The target is a 3-demethylubiquinone-9 3-methyltransferase from Coriobacteriia, or possibly one domain of it. Its binding site is a largely helical surface, where a hydrophobic strip runs between charged side chains and neighboring loops.

Target sequence: MRDNEHSQYQTVLPGDTGAPEYGELQHLVDGLFEDDPKRLVSKIDVLVRADIEGICGDLREVVDLLPGGRYTRRRLCDQMNSIITAHGWGYSYGTVY

The starting design is a 63-residue minibinder: SMTLREKILQEKRKVLTAIHKEINKIFGELADNADGPGSLEGVEDAKDEVLEAFLRIVRAVLP

Structure prediction before any mutation:
């Protein structure tokens, strides 16, 4: 298969050519819900946690672009994945669950 | 040996972690005791405002 009409959605295997920060958003999400899996988190909770974990660059933009409001884990992951996909970052940074 | 910048970043993370945990605990207890949906929303809004002010201050002092 040659590089052709396939879009920027081509998936690359983890650990192959992803960015050094691959998996950092997953660690962020896991940390937010570790003590209380049913809690709602606000955008500011995510922003504070991102500062704690040193989230920078493109991944910081994902957090900054979150709409205001409160999120379940599922809704937070869906919103983050929407932002990641819109930027074509799934290859570099992965998605979250 | 850590550089001065690395020591500052380590202390920033410790402060953020400790205060974020304590604020969530305090407001979590207030939320558990809230009388109805309006009072609960008020507690959660107050928590968010406190965290926003805190993060703004920490970023200004420990960039």
């Amino acid at each position: 298969m040659r590089d052709n009409e396939h879009s920027q959605y081509q998936t690359v295997l983890p650990g192959d050519t992803g960015a050094p920060e691959y998996g950092e958003l997953q660690h962020l999400v896991d940390g937010l819900f570790e003590d209380d899996p049913k809690r709602l988190v606000s955008k500011i909770d995510v922003l504070v946690r991102a500062d704690i974990e040193g989230i920078c660059g493109d991944l910081r933009e994902v957090v900054d672009l979150l709409p205001g409001g409160r999120y379940t884990r599922r809704r937070l992951c869906d919103q983050m994945n929407s932002i990641i996909t819109a930027h074509g970052w799934g290859y570099s940074y992965g998605t979250v669950y | 040996s850590m550089t001065l910048r690395e020591k500052i970043l380590q202390e920033k993370r410790k402060v953020l972690t400790a205060i974020h945990k304590e604020i969530n605990k305090i407001f979590g207890e207030l939320a558990d005791n809230a009388d109805g949906p309006g009072s609960l929303e008020g507690v959660e809004d107050a928590k968010d405002e406190v965290l926003e002010a805190f993060l703004r201050i920490v970023r200004a002092v420990l960039p």

Two binder helices face the site. The first reaches target D45, V48, D51 and I52, while the second lies along target I44, L47 and V48 and forms salt bridges with target D45, D51 and R70. All structures and binding effects here come from computation rather than measurement. Each round alters the current lead, the best design so far, and is judged against it.

## Round 1: R59Y

Binder R59, on the second helix, forms a salt bridge with target D51 but also sits near the positive charge of target R60. What happens when it becomes tyrosine?

The change is predicted to boost binding, and the variant becomes the current lead. Y59 makes no steady target contact in this model. Elsewhere, binder K21 gains a salt bridge to target E34 and binder N24 a hydrogen bond to target D45, while binder D45 loses its bridge to target R70. Relief of repulsion may help, but the scattered shifts leave the cause uncertain.

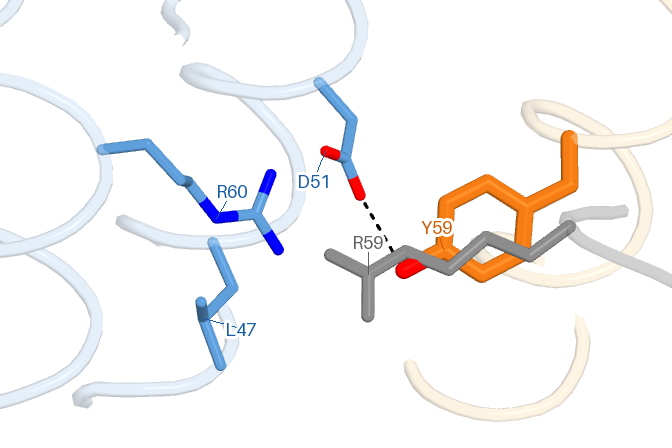
R59Y beside target L47, D51 and R60, with the old side chain in gray, the new one in orange and target residues in blue. Dashes in these pictures mark polar contacts in a single prediction; the discussion ignores those that don't recur across predictions.

## Round 2: V58K

Binder V58, on the second helix, rests against target D51 and I52. How does lysine fare between an acidic and a hydrophobic neighbor?

The predicted effect is strongly negative. K58 touches target D51 without forming a salt bridge and loses target I52, which binder F54 now contacts. The position probably suits a compact nonpolar group better than a long, charged one.

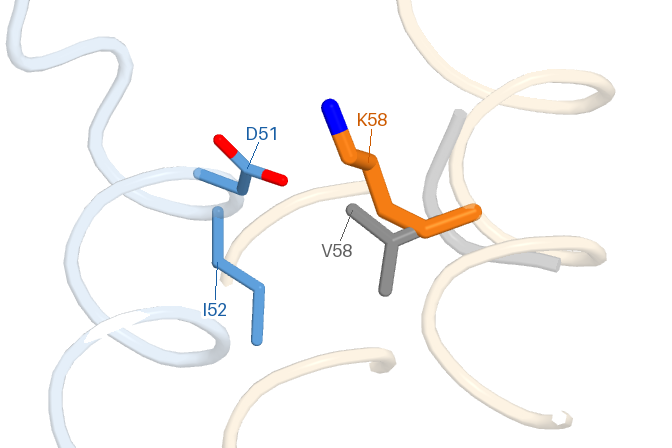
V58K with target D51 and I52.

## Round 3: L62F

In the loop after the second helix, binder L62 lies against target I52. What does phenylalanine, also hydrophobic, do here?

It is predicted to diminish binding sharply. F62 finds no lasting contact, and the distant bridge from binder K21 to target E34 disappears, although other polar contacts form. A rigid ring may be unable to settle where branched leucine does.

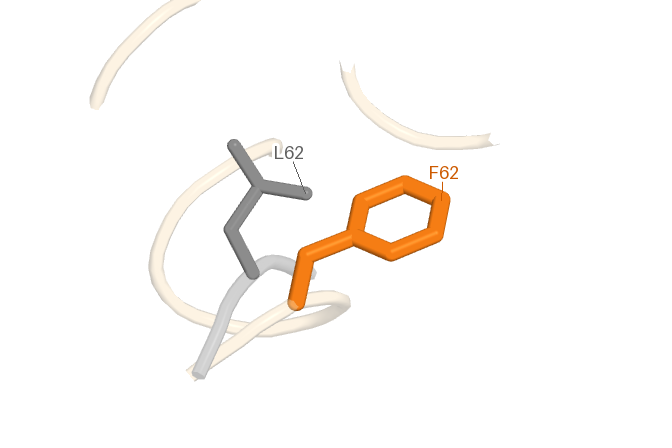
L62F, with the old binder laid onto the new pose and no target residue near enough to draw.

## Round 4: E44Y

Binder E44, early in the second helix, leans on target R70 and forms a salt bridge with it. What comes of trading its charge for a tyrosine ring?

The predicted effect is positive, and E44Y is carried forward. Y44 lies against target R70, binder E41 takes up a salt bridge to that arginine, and binder H20 gains a hydrogen bond to target R49. The ring plausibly gives the arginine a broad surface while a nearby acid supplies the countercharge.

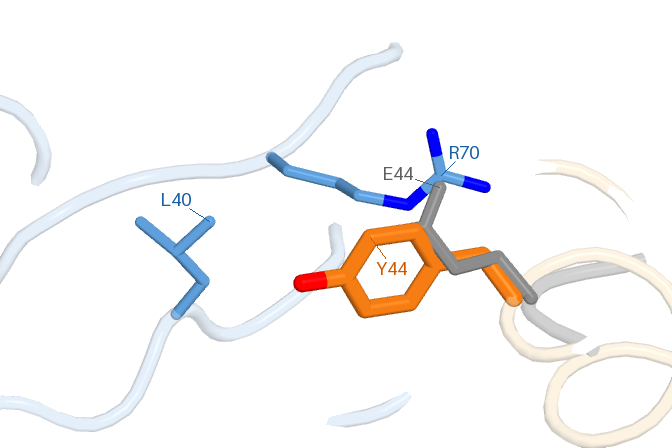
E44Y with target L40 and R70.

## Round 5: L62W

Binder L62 still meets target I52 from the terminal loop. How does the larger ring system of tryptophan compare?

This change is predicted to diminish binding greatly. W62 only grazes target D51, I52 and G54, and a new salt bridge between binder R13 and target E53 does not compensate. As with phenylalanine, aromatic bulk seems to fit poorly here.

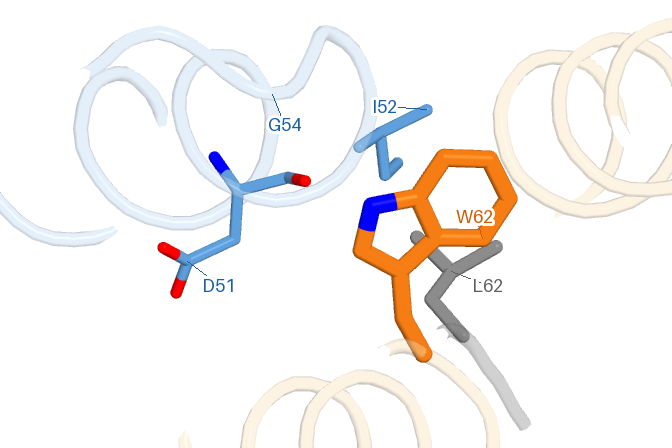
L62W with target D51, I52 and G54.

## Round 6: K21H

On the first helix, binder K21 touches target E34 and pairs with its charge. What if histidine stands there?

The predicted effect is neutral, so the current lead stays. H21 instead contacts target D35 and hydrogen bonds to it, suggesting that one polar contact with this acidic loop can replace another.

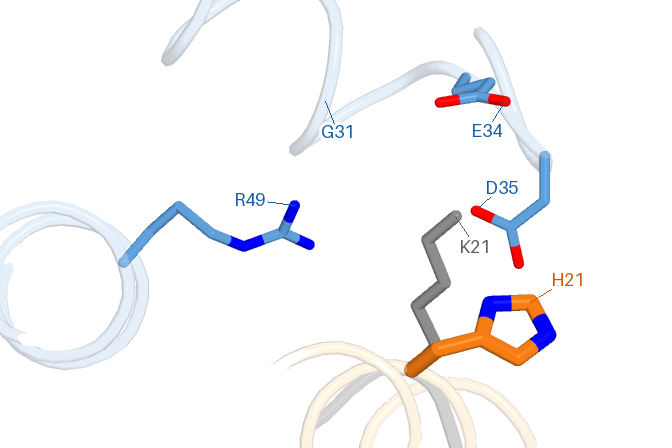
K21H with target G31, E34, D35 and R49.

## Round 7: N24S and Y59R

Binder N24, on the first helix, touches target R39 and hydrogen bonds to target D45. In the current lead's model, binder Y59 now contacts target D51 and hydrogen bonds to it. What follows from serine at 24 together with a return to arginine at 59?

The pair is predicted to boost binding, and both changes enter the current lead. S24 only brushes target R39 and D45, while R59 regains its salt bridge to target D51, again near target R60. Binder D48 also gains a hydrogen bond to target S42, and binder L55 reaches target I44.

The smaller serine may let the helices seat differently, but neither change is tested alone. Since round 1 favors the opposite swap at 59, the value of arginine there remains unsettled.

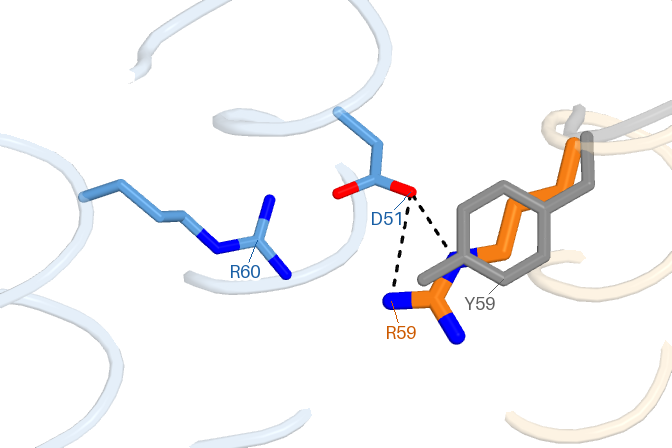
Y59R with target D51 and R60.

## Round 8: K25N

Binder K25, on the first helix, makes only glancing contact with target R39. Does uncharged asparagine make a difference?

Predicted binding is essentially unchanged. N25 hydrogen bonds to target R39, and binder K21 gains a bridge to target D35 while losing some contact with target E34. Such peripheral bonds may gain little because they compete with water.

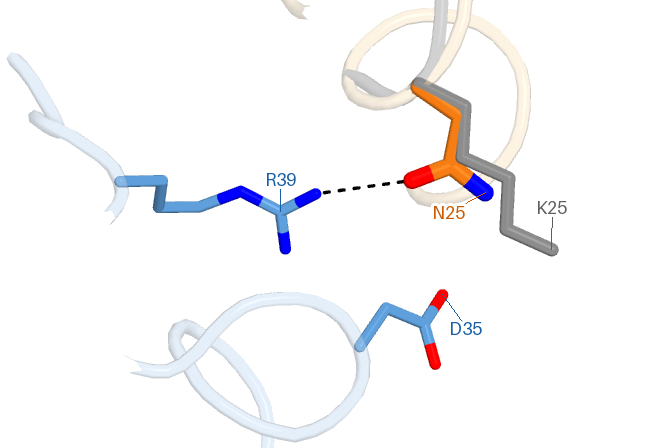
K25N with target D35 and R39.

## Round 9: K21N and L55V

Binder K21 pairs with target E34, while binder L55, on the second helix, spans target I44, L47, V48 and D51. What happens when both are shortened, to asparagine and valine respectively?

Together they have little predicted effect. N21 hydrogen bonds to target R49, and V55 keeps only target V48. Binder L51 now also reaches that valine, which may offset some lost packing.

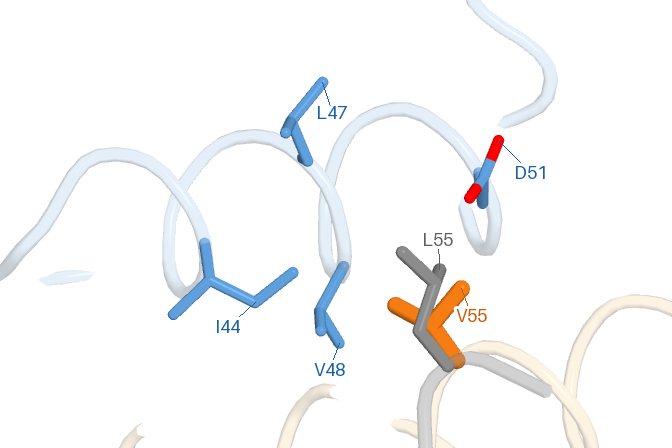
L55V with target I44, L47, V48 and D51.

## Round 10: Y44F

Binder Y44 now rests on both L40 and R70 of the target. What does removing its hydroxyl do?

The predicted effect is negligible. F44 keeps both contacts, which suggests that the ring is what matters at this position.

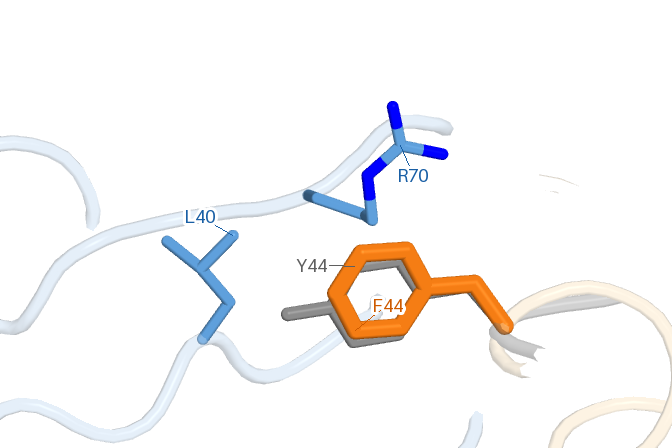
Y44F with target L40 and R70.

## Round 11: K25G and L62R

Binder K25 skims target R39, and binder L62 sits against target I52. How does the design respond to glycine at 25 and arginine at 62?

Predicted binding holds about level. Neither new residue keeps a steady target contact, but binder R13 now touches target E53 and hydrogen bonds to its backbone, perhaps compensating. Leucine at 62 is thus replaceable in this pairing, so the loss of its contact alone may not explain the aromatic results.

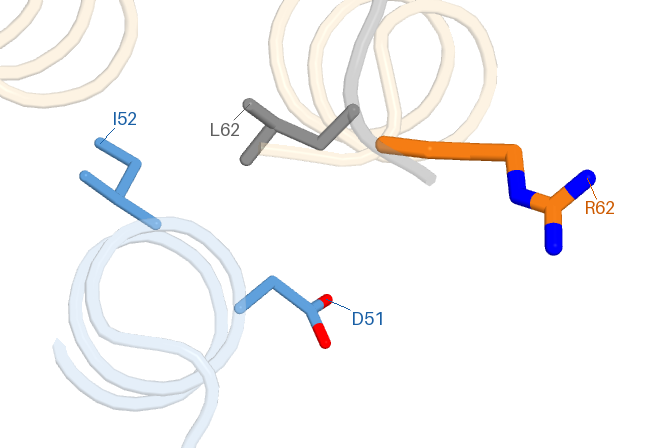
L62R with target D51 and I52.

## Round 12: K25D

Binder K25 lies just within reach of target R39. What does reversing its charge with aspartate bring?

The change is predicted neither to boost nor to diminish binding appreciably. D25 forms a salt bridge with target R39 but also approaches the negative target D35, so attraction and repulsion may cancel.

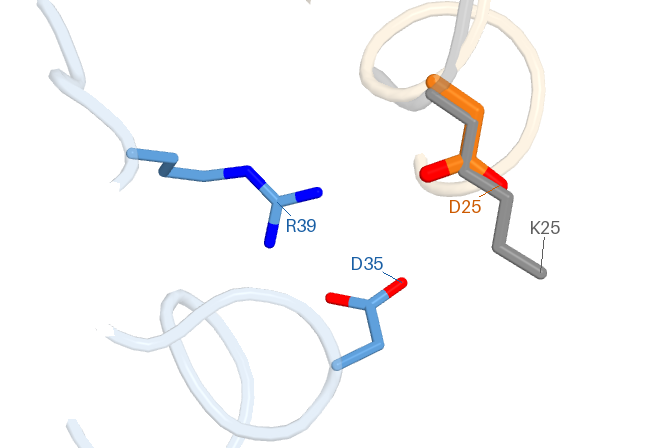
K25D with target D35 and R39.

## Round 13: T17I

Binder T17, on the first helix, lightly touches target R49 and I52. What if it becomes isoleucine, similarly branched but nonpolar?

The predicted effect is neutral. I17 does settle against target I52, but binder R13, L16, V58 and L62 already contact that residue, perhaps leaving little to gain.

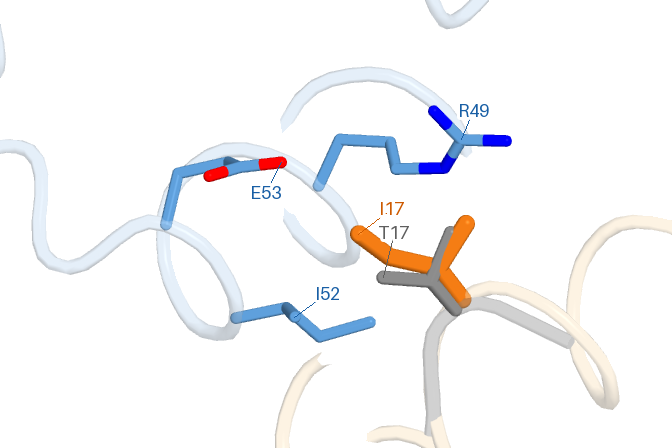
T17I with target R49, I52 and E53.

## Round 14: F54Y

On the second helix, binder F54 presses against target V48. Does adding a hydroxyl matter?

Binding is predicted to stay much the same. Y54 preserves the contact, so the shared ring probably does the work. Binder K47 comes near the like-charged target R39 without an evident net cost.

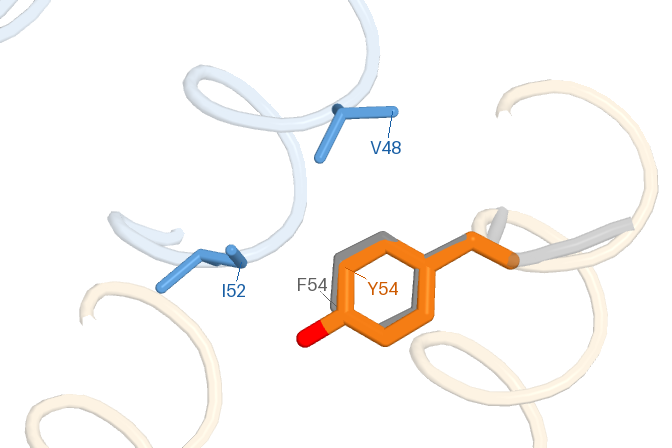
F54Y with target V48 and I52.

## Round 15: K25M

Binder K25 has only its faint contact with target R39. How does methionine, long but uncharged, compare?

There is no appreciable predicted effect. M25 likewise just grazes target R39, consistent with a position too peripheral for its chemistry to count for much.

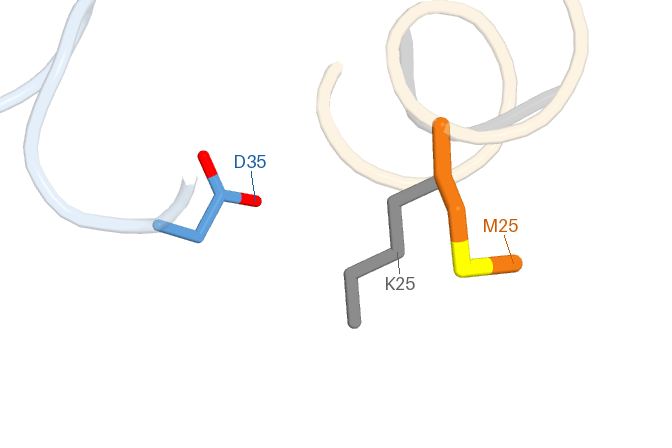
K25M with target D35.

## Round 16: L51D and L55Y

On the second helix, binder L51 contacts target I44 and D45, and a turn later binder L55 covers target I44, L47, V48 and D51. What do aspartate at 51 and tyrosine at 55 do together?

Their predicted effect is negative. Binder D51 still touches target I44 but brings its charge close to target D45. Binder Y55 retains the leucine's contacts and adds a hydrogen bond to target R60. Placing an acid against a hydrophobic patch and another acid is a likely cost, though the two changes cannot be separated.

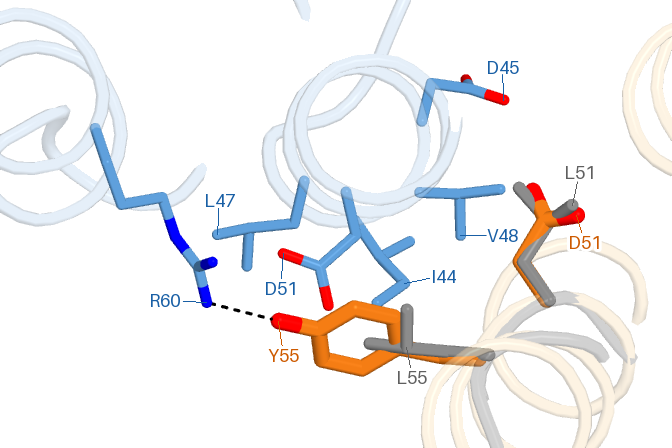
L51D and L55Y with target I44, D45, L47, V48, D51 and R60.

## Round 17: D45Q and E52Y

Binder D45 forms a salt bridge with target R70, and binder E52 lies against target I44. What happens when these second-helix acids become glutamine and tyrosine respectively?

Predicted binding hardly moves. Q45 has no stable target contact, while Y52 stays on target I44. Binder E41 and D48 still pair with target R70, which may make the lost bridge dispensable.

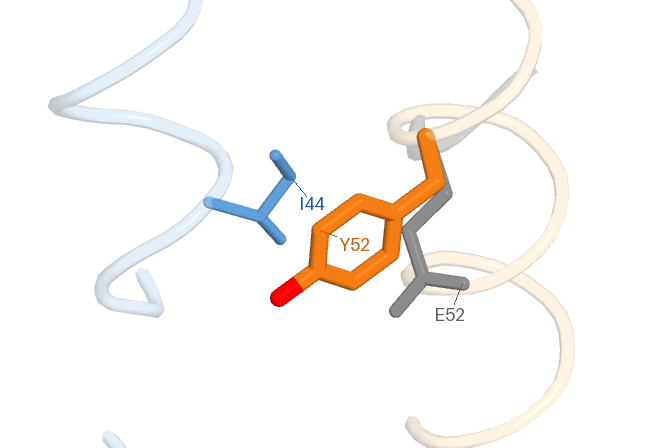
E52Y with target I44.

## Round 18: D45E and V58W

Binder D45 pairs with target R70, and binder V58 sits against target D51 and I52. What results from enlarging both, to glutamate and tryptophan respectively?

The combination is predicted to diminish binding severely. E45 loses the bridge. W58 keeps the valine's partners, but binder Y44, L55 and L62 lose contact with target L40, I44 and I52 respectively. Tryptophan may wedge the surfaces apart, in keeping with the result for lysine at 58, although this round does not isolate it.

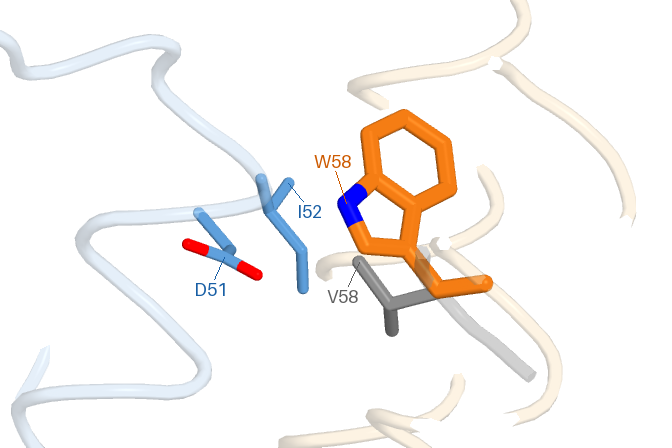
V58W with target D51 and I52.

## The resulting design

The best design is the lead from round 7, which is predicted to bind far better than the start and has a confidently modelled interface. It carries N24S and E44Y, with position 59 back at arginine.

Final sequence: SMTLREKILQEKRKVLTAIHKEISKIFGELADNADGPGSLEGVYDAKDEVLEAFLRIVRAVLP

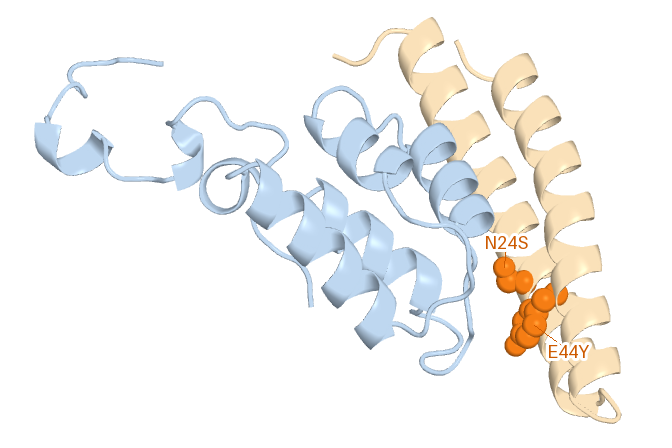
The final complex, with the target in pale blue, the binder in pale orange and side chains that differ from the start as orange spheres.

## What this target wants

The predictions favor nonpolar cover for target I44, L47, V48 and I52, supplied by binder L16, L51, F54, L55, V58 and L62. Compact valine is the preferred residue among those tried at 58, and leucine suits 62. Position 54 accepts phenylalanine or tyrosine, and 55 tolerates valine, at least alongside K21N.

Around this core, they favor an aromatic ring at binder position 44 against target L40 and R70, with nearby binder acids such as E41 and D48 pairing with the arginine. Binder H20 and K47 provide polar partners for target D45, and binder R13 hydrogen bonds to the backbone of target I52. Serine at binder position 24 and arginine at 59 are favored as a pair, whereas new contacts from binder positions 17, 21 and 25 bring little predicted gain.

The predictions argue against aromatic rings at binder position 62, long or bulky side chains at 58, and an acid at 51 combined with tyrosine at 55.